The target was an acetyltransferase from Weissella.

Target sequence: MEIEIRLAEDEDTVNLLILMQKLMDESDTFTLEQDLTSLQVEQTADNIERLNSTANNILLVAAGDNQELFGVISAAALPGHPRIAEVGMAVLKKVQGHGLAQALLAEVIDWANDYSSVDQLFLTVQSHNQRAIHIYEKMGFQKITDSNRTLVNSRGLEVRAFDMVLPIEELGV

Starting minibinder sequence: MSDELKAYIESVMDAKGYEVGEKAVDFIELLMKLSDDDNSWMIRLMVRLFFPGYSDDEKEVVIEVFEYYGKDDVAEILKSRL

Predicted starting complex, target first:
């Protein structure tokens, strides 16, 4: 199977919902009782295109054969901070261990450097996820001091997390 | 979905005379689960992609539910996309 990293398109809307369903089914013992594909509405046909037409947001997907989606990454401007984009990504377990998450992140960093109006990428990572932390550090992300906090997940378990930032150079002339 | 959440959504729909579709109910459940796991990036994405497509009545119900449950951060994200 060959996987392509590309901009999400409005035609990906149903497959994004299918991807979200699969990701939630993998992440814990929680299972949604409803089929998320019912969320699709006709009035959202251009929302992905609108997002990707901005200078400070991007949505990329990892797509395989028949437009099946295996991963997603977004960088989205924080409210009130149009030059800081929050990065979030998720990759299905069956394609983990092949560098797909790194490739998705590299594409967002390339976008941030070459095309975007943002001057920082921002993310939150759980402290136990040493593999992700090493990847982020290798790509230039730096831990934000005093950002450590304890979160309680949907299973009532405490998890520790912190924030990281990647400074982005201004576009030169 | 908790019985309390279902009852509250139904009470708001009845009070407003809405037939809020299963799509809006499913959306509330999705965001509630995401908010419990501190998935703010995913909440922002789902709101950006799908919330504009709901009717004004459905949007009001969605926001009111999150305000009732003290999820002010989610409610502010929702309001930013009105």
């Amino acid at each position: 199977m060959e996987i392509e990293i590309r901009l999400a398109e409005d035609e990906d809307t149903v497959n994004l919902l299918i991807l979200m369903q699969k990701l939630m089914d993998e992440s814990d013992t929680f299972t949604l009782e409803q089929d998320l594909t019912s969320l699709q509405v006709e009035q959202t046909a251009d929302n992905i295109e609108r997002l990707n037409s901005t200078a400070n947001n991007i949505l990329l997907v990892a797509a395989g054969d028949n437009q099946e989606l295996f991963g997603v990454i977004s960088a989205a401007a924080l409210p009130g901070h149009p030059r800081i984009a929050e990065v979030g990504m998720a990759v299905l377990k069956k394609v983990q261990g092949h560098g797909l998450a790194q490739a998705l992140l590299a594409e967002v960093i390339d976008w941030a450097n070459d095309y975007s109006s943002v001057d920082q990428l921002f993310l939150t990572v759980q402290s136990h996820n040493q593999r992700a932390i090493h990847i982020y550090e290798k790509m230039g992300f730096q831990k934000i001091t005093d950002s450590n906090r304890t979160l309680v997940n949907s299973r009532g378990l405490e998890v520790r997390a912190f924030d990281m930032v990647l400074p982005i150079e201004e576009l030169g002339v | 979905m908790s019985d309390e959440l279902k009852a509250y959504i139904e009470s708001v729909m009845d009070a407003k005379g809405y037939e809020v579709g299963e799509k809006a109910v499913d959306f509330i459940e999705l965001l509630m689960k995401l908010s419990d796991d501190d998935n703010s990036w995913m909440i922002r994405l789902m709101v950006r992609l799908f919330f504009p497509g709901y009717s004004d009545d459905e949007k009001e119900v969605v926001i009111e539910v999150f305000e009732y449950y003290g999820k002010d951060d989610v409610a502010e994200i929702l309001k930013s996309r009105l």

Every structure and every statement about binding here came from computation, not from experiment.

## Mutant 1: E29→Y

Replacing E29→Y in helix 2 of the binder left predicted affinity about level with that of the starting design, which remained the parent. The glutamate had only grazed target Q34, whereas the tyrosine rested against it. Elsewhere, hydrogen bonds from binder D37 to the target S154 backbone and from binder S40 to target E86 disappeared, possibly offsetting the added packing.

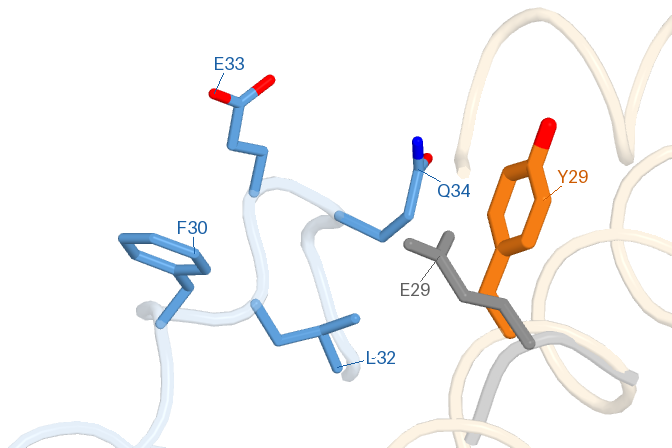
Binder E29→Y, with the old side chain in gray, the new one in orange, and target F30, L32, E33 and Q34 in blue. Here and below, any dashes link polar atoms that lie close in one sampled model; the description keeps to bonds found in a majority of the models.

## Mutant 2: D37→E

With D37→E in helix 2, the modelled interaction hardly changed, and the parent was retained. The aspartate had lain against target S154 and hydrogen-bonded to its side chain and backbone. The longer glutamate kept only the side-chain bond but reached target F30, as did binder L34, in what appeared to be an even trade.

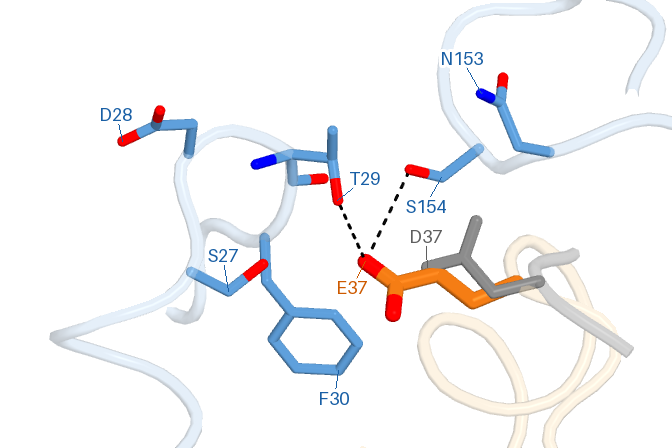
Binder D37→E beside target T29, F30, N153 and S154.

## Mutant 3: L45→Q

Predicted affinity was far lower after L45→Q in helix 3, and the replacement was dropped. The leucine had made a hydrophobic contact with target L59. The mutant could not be placed reliably on the target, so its contacts were unknown. A plausible cause was the cost of burying a polar amide against a nonpolar surface.

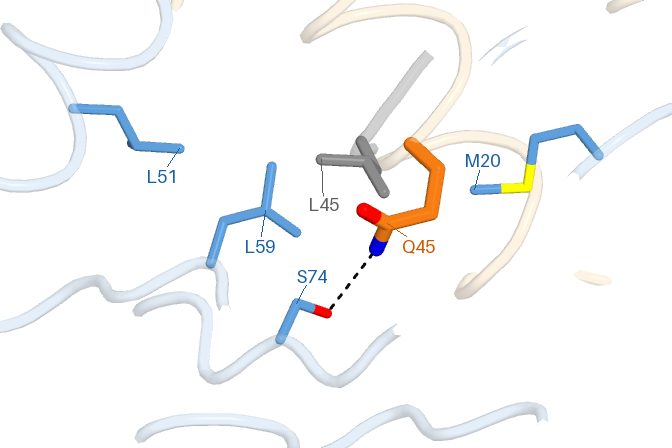
Binder L45→Q with target M20, L51, L59 and S74.

## Mutant 4: W41→Q

The helix 3 replacement W41→Q weakened the modelled interaction and was not kept. The broad indole ring had covered target E86, G88, M89 and A90, while glutamine only brushed target M89 and Y136. The binder also shifted, and its D36 and D37 lost contacts with target S154. This suggested that the ring helped to position the binder as well as burying surface.

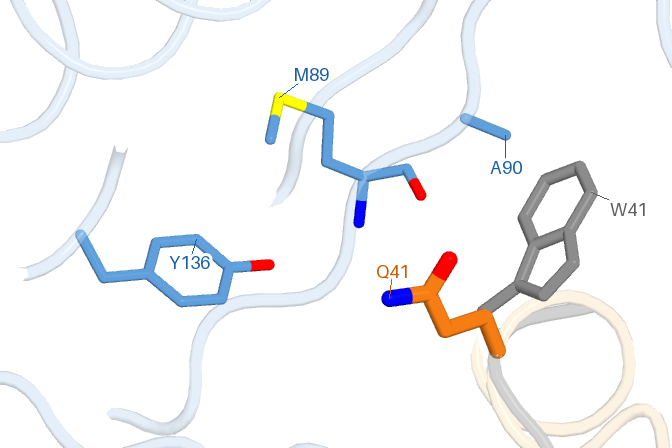
Binder W41→Q near target M89, A90 and Y136, with the old binder laid onto the new pose.

## Mutant 5: K23→V

K23→V, in helix 2, made no appreciable difference to predicted affinity, so the parent stood. The lysine's hydrogen bond to the backbone of target Q40 gave way to a nonpolar contact between valine and target L39. The polar contact and the hydrophobic one seemed to be of similar worth.

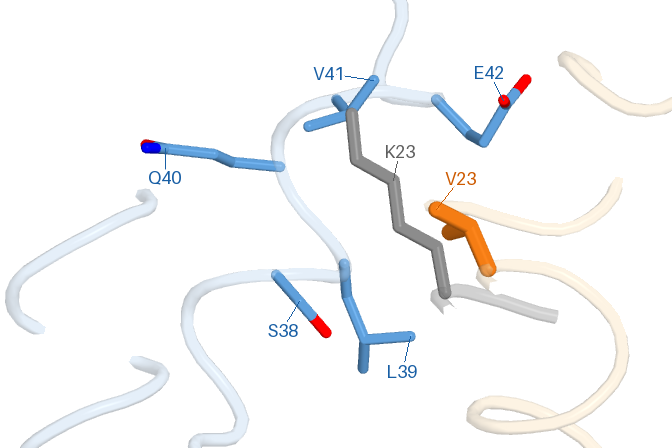
Binder K23→V alongside target S38, L39, Q40 and V41.

## Mutant 6: D26→E

The modelled interaction was about as strong with D26→E in helix 2 as without it, and the aspartate stayed. Either acid hydrogen-bonded to target S38. Packing against target Q34 was exchanged for a hydrogen bond from the binder backbone, while binder W41 gained target V72 and binder K33 lost target F30. The extra methylene apparently rearranged contacts without net benefit.

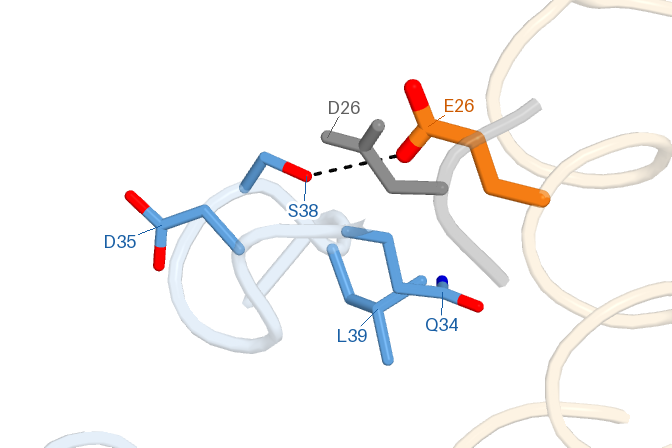
Binder D26→E next to target Q34, D35, S38 and L39.

## Mutant 7: D38→N

D38→N, in the loop between helices 2 and 3, gave higher predicted affinity, and this mutant became the parent. Like the aspartate, the asparagine leaned on target L151, but it added a hydrogen bond to the backbone of target V152. An amide can donate a hydrogen to a backbone carbonyl, which a charged carboxylate cannot. That bond, or the removal of the charge, may have outweighed the loss of binder D37's bond to the target S154 backbone.

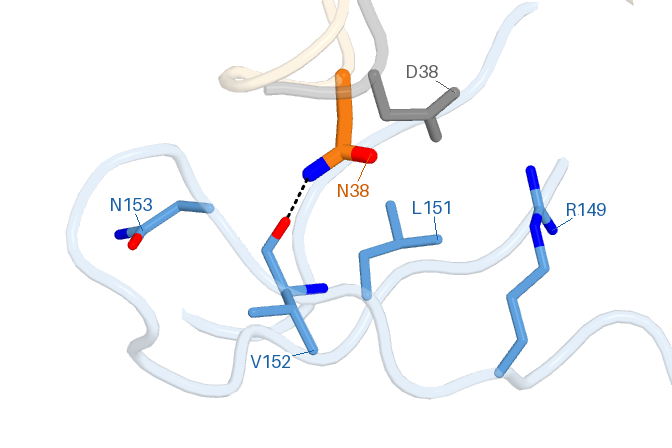
Binder D38→N with target R149, L151, V152 and N153.

## Mutant 8: L45→S

The modelled interaction became much weaker with L45→S, which was discarded. Serine lost the leucine's contact with target L59 and scarcely reached target S74. New hydrogen bonds from binder W41 to target S74 and the G88 backbone did not compensate, nor did contact between binder S80 and target P79. As with glutamine, the likely problem was the loss of hydrophobic packing.

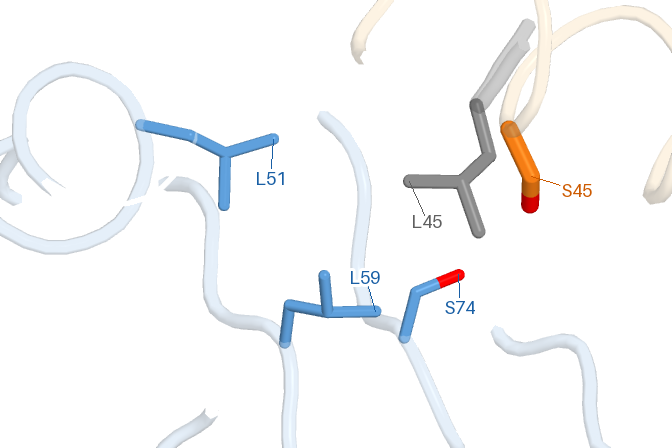
Binder L45→S facing target L51, L59 and S74.

## Mutant 9: R48→T

After R48→T in helix 3, predicted affinity was essentially unchanged, and the parent kept its arginine. Both side chains lay against target L51. A few contacts appeared elsewhere, including binder L30 with target L32, without evident benefit. Since a short, neutral residue served equally well, the arginine's charge probably contributed little.

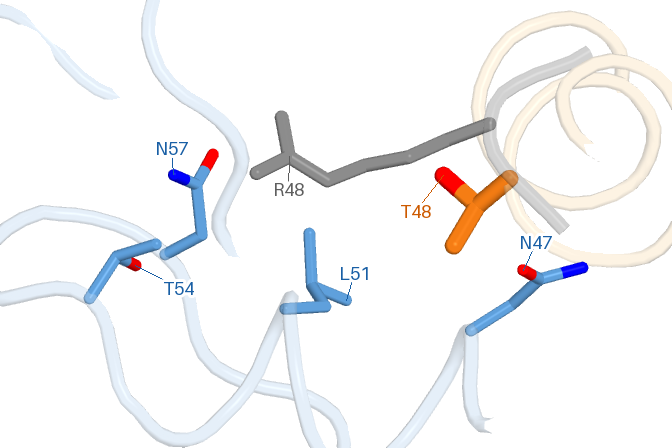
Binder R48→T near target N47, L51, T54 and N57.

## Mutant 10: N38→L

The loop replacement N38→L neither strengthened nor weakened the modelled interaction appreciably, and it was not carried forward. Leucine gave up the hydrogen bond to the target V152 backbone but spread its packing from target L151 to N153 and V159. The wider contact may have paid for the lost bond. Alternatively, what mattered was simply that both residues lacked the original aspartate's charge.

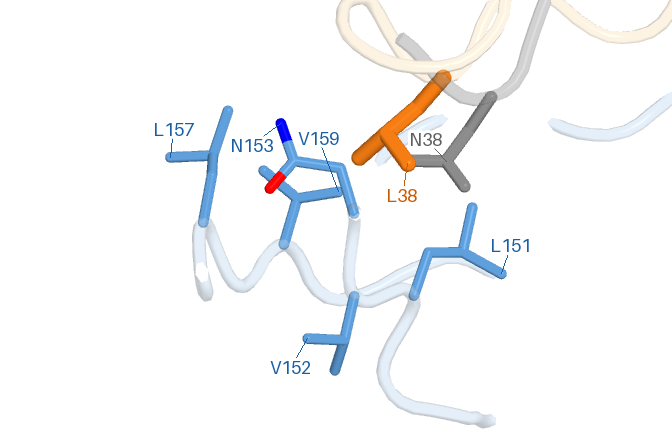
Binder N38→L among target L151, V152, N153 and V159.

## Mutant 11: L45→H

L45→H lowered predicted affinity sharply, so the leucine was retained. No dependable model of the complex emerged to show what became of the contact with target L59. Histidine is bulky, but its ring is flat and polar. Taken with glutamine and serine, it suggested that this site needed nonpolar character rather than volume alone.

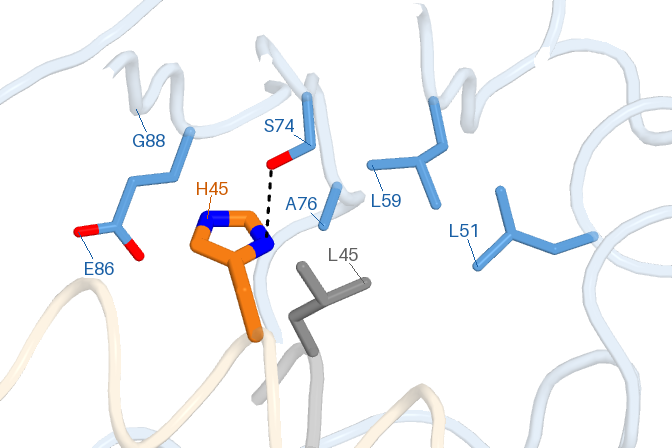
Binder L45→H with target L51, L59, S74, A76 and E86.

## Mutant 12: K23→S

With K23→S the modelled interaction grew stronger, and the mutant took over as parent. The lysine had touched target S38 and hydrogen-bonded to the Q40 backbone, whereas serine bonded to the backbone of S38 itself. Binder F27 and F50 both gained contact with target L39. A short hydroxyl side chain may have allowed a closer fit while preserving a backbone bond, a combination that neither lysine nor valine offered.

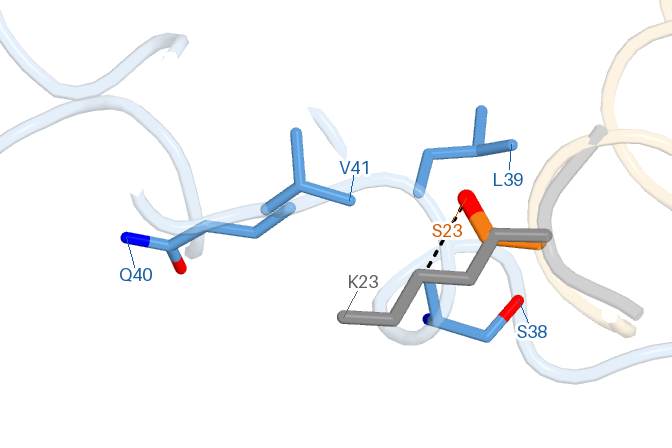
Binder K23→S beside target S38, L39, Q40 and V41.

## Mutant 13: R48→Y

Predicted affinity was higher with R48→Y, which joined D38→N + K23→S in the parent. The arginine had contacted target L51 and hydrogen-bonded to N57. Tyrosine kept L51, added target A76 and bonded to the backbone of target A77. Its rigid ring and terminal hydroxyl probably supplied packing and reach that threonine lacked. Gains elsewhere may also have helped, including hydrogen bonds from binder S40 to target E86 and from binder D37 to the target S154 backbone.

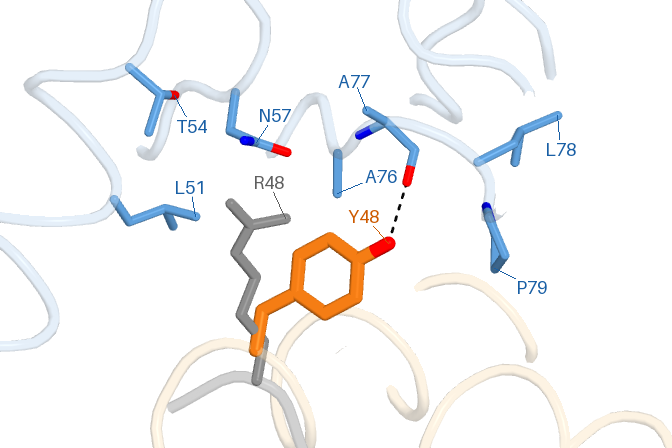
Binder R48→Y with target L51, N57, A76 and A77.

## Mutant 14: S80→I

S80→I, in helix 5 near the binder's C terminus, made the modelled interaction weaker and was set aside. Both serine and isoleucine sat against target P79. Binder E76 also came to touch that proline, while binder L45 lost contact with target S74. The bulkier residue might have disturbed the seating of helix 3, but the contacts gave no clear explanation.

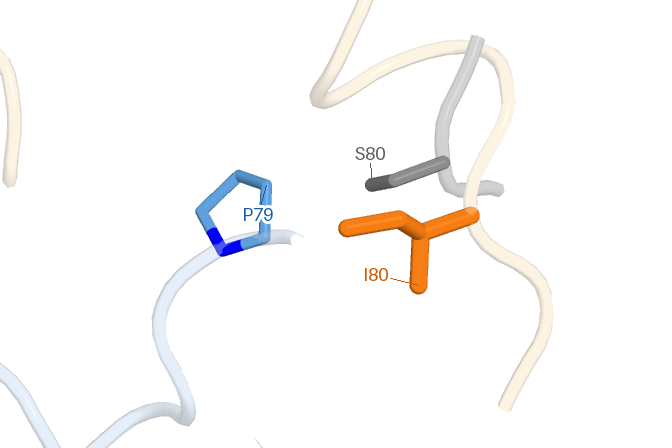
Binder S80→I next to target P79.

## Mutant 15: G53→A

Predicted affinity held roughly steady with G53→A in helix 3, leaving the parent as it was. Glycine had made only glancing contact with target Q43, T44 and N47. The alanine methyl settled against Q43 and T44, and binder E29 gained a hydrogen bond to target Q34. There seemed to be room for a methyl group but little reward for adding one.

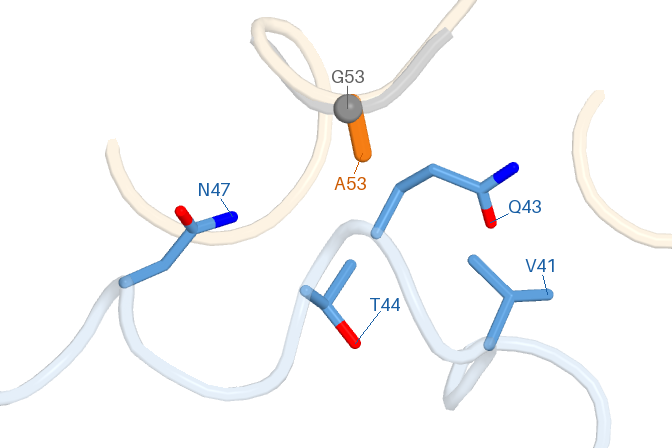
Binder G53→A near target V41, Q43, T44 and N47.

## Mutant 16: D37→E

Made this time on the parent carrying D38→N + K23→S + R48→Y, D37→E again left the modelled interaction much the same and was not adopted. The aspartate had nestled against target T29, F30 and S154, hydrogen-bonding to T29 and to both the side chain and backbone of S154. Glutamate kept the packing with T29 and F30 and the bond to the S154 side chain, so the full network appeared dispensable.

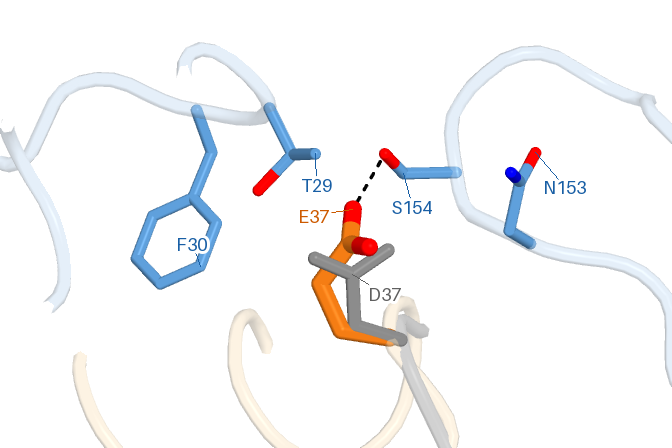
Binder D37→E with target T29, F30, N153 and S154.

## Mutant 17: L30→F

L30→F in helix 2 produced no real change in predicted affinity, and the leucine remained. Phenylalanine preserved the contacts with target M24 and L36 and extended to target L32. Binder M42 and L49 gained contacts too, but binder D26, F27 and K33 lost their packing against target Q34, L39 and L32, respectively. The larger ring seemed to fit at its neighbours' expense.

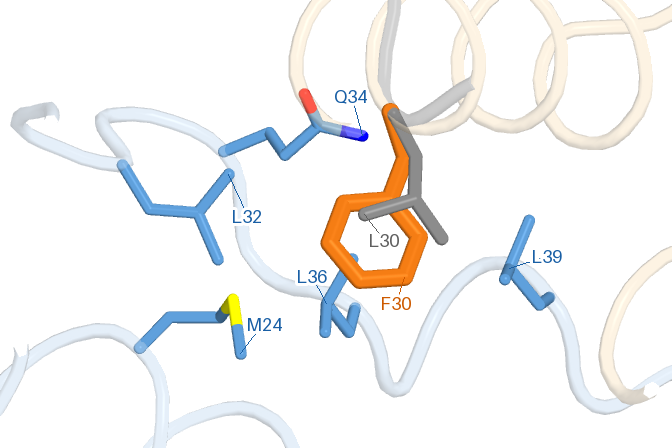
Binder L30→F among target M24, L32, Q34, L36 and L39.

## What the predictions favored

The best design overall was mutant 13, carrying K23→S + D38→N + R48→Y. Its predicted affinity was far higher than that of the starting design, and its interface was modelled with confidence.

Final sequence: MSDELKAYIESVMDAKGYEVGESAVDFIELLMKLSDDNNSWMIRLMVYLFFPGYSDDEKEVVIEVFEYYGKDDVAEILKSRL

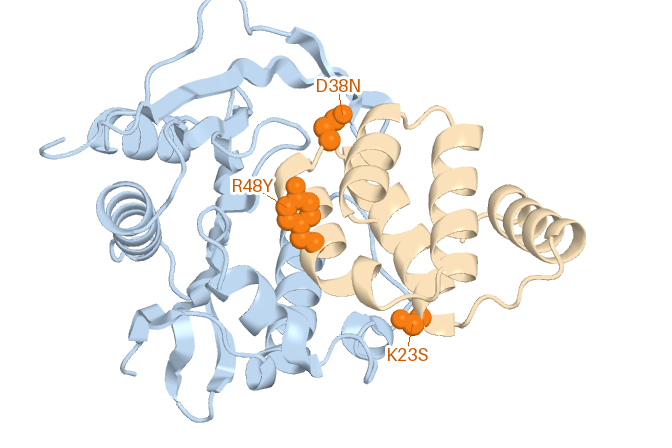
The whole final complex, with the target in pale blue, the binder in pale orange, and the side chains from K23→S + D38→N + R48→Y as orange spheres.

The predictions favored a hydrophobic core on binder helix 3, with leucine at 45 against target L59 and tryptophan at 41 across target E86 and G88 to A90. Binder M42, M46, L49 and F50 extended this nonpolar face, and R44 formed a salt bridge with target E86, although none of these was varied. On helix 2, either leucine or phenylalanine at 30 suited target M24 and L36.

Around that core, the favored side chains hydrogen-bonded to the target backbone: a small serine at 23, a tyrosine at 48, and an uncharged asparagine at 38, where leucine did about as well. Either acid served at binder positions 26 and 37, and added bulk at 29 or 53 brought no clear gain. The replacements to avoid, judged by predicted affinity, were isoleucine at 80, glutamine in place of the ring at 41 and, above all, a polar residue at 45.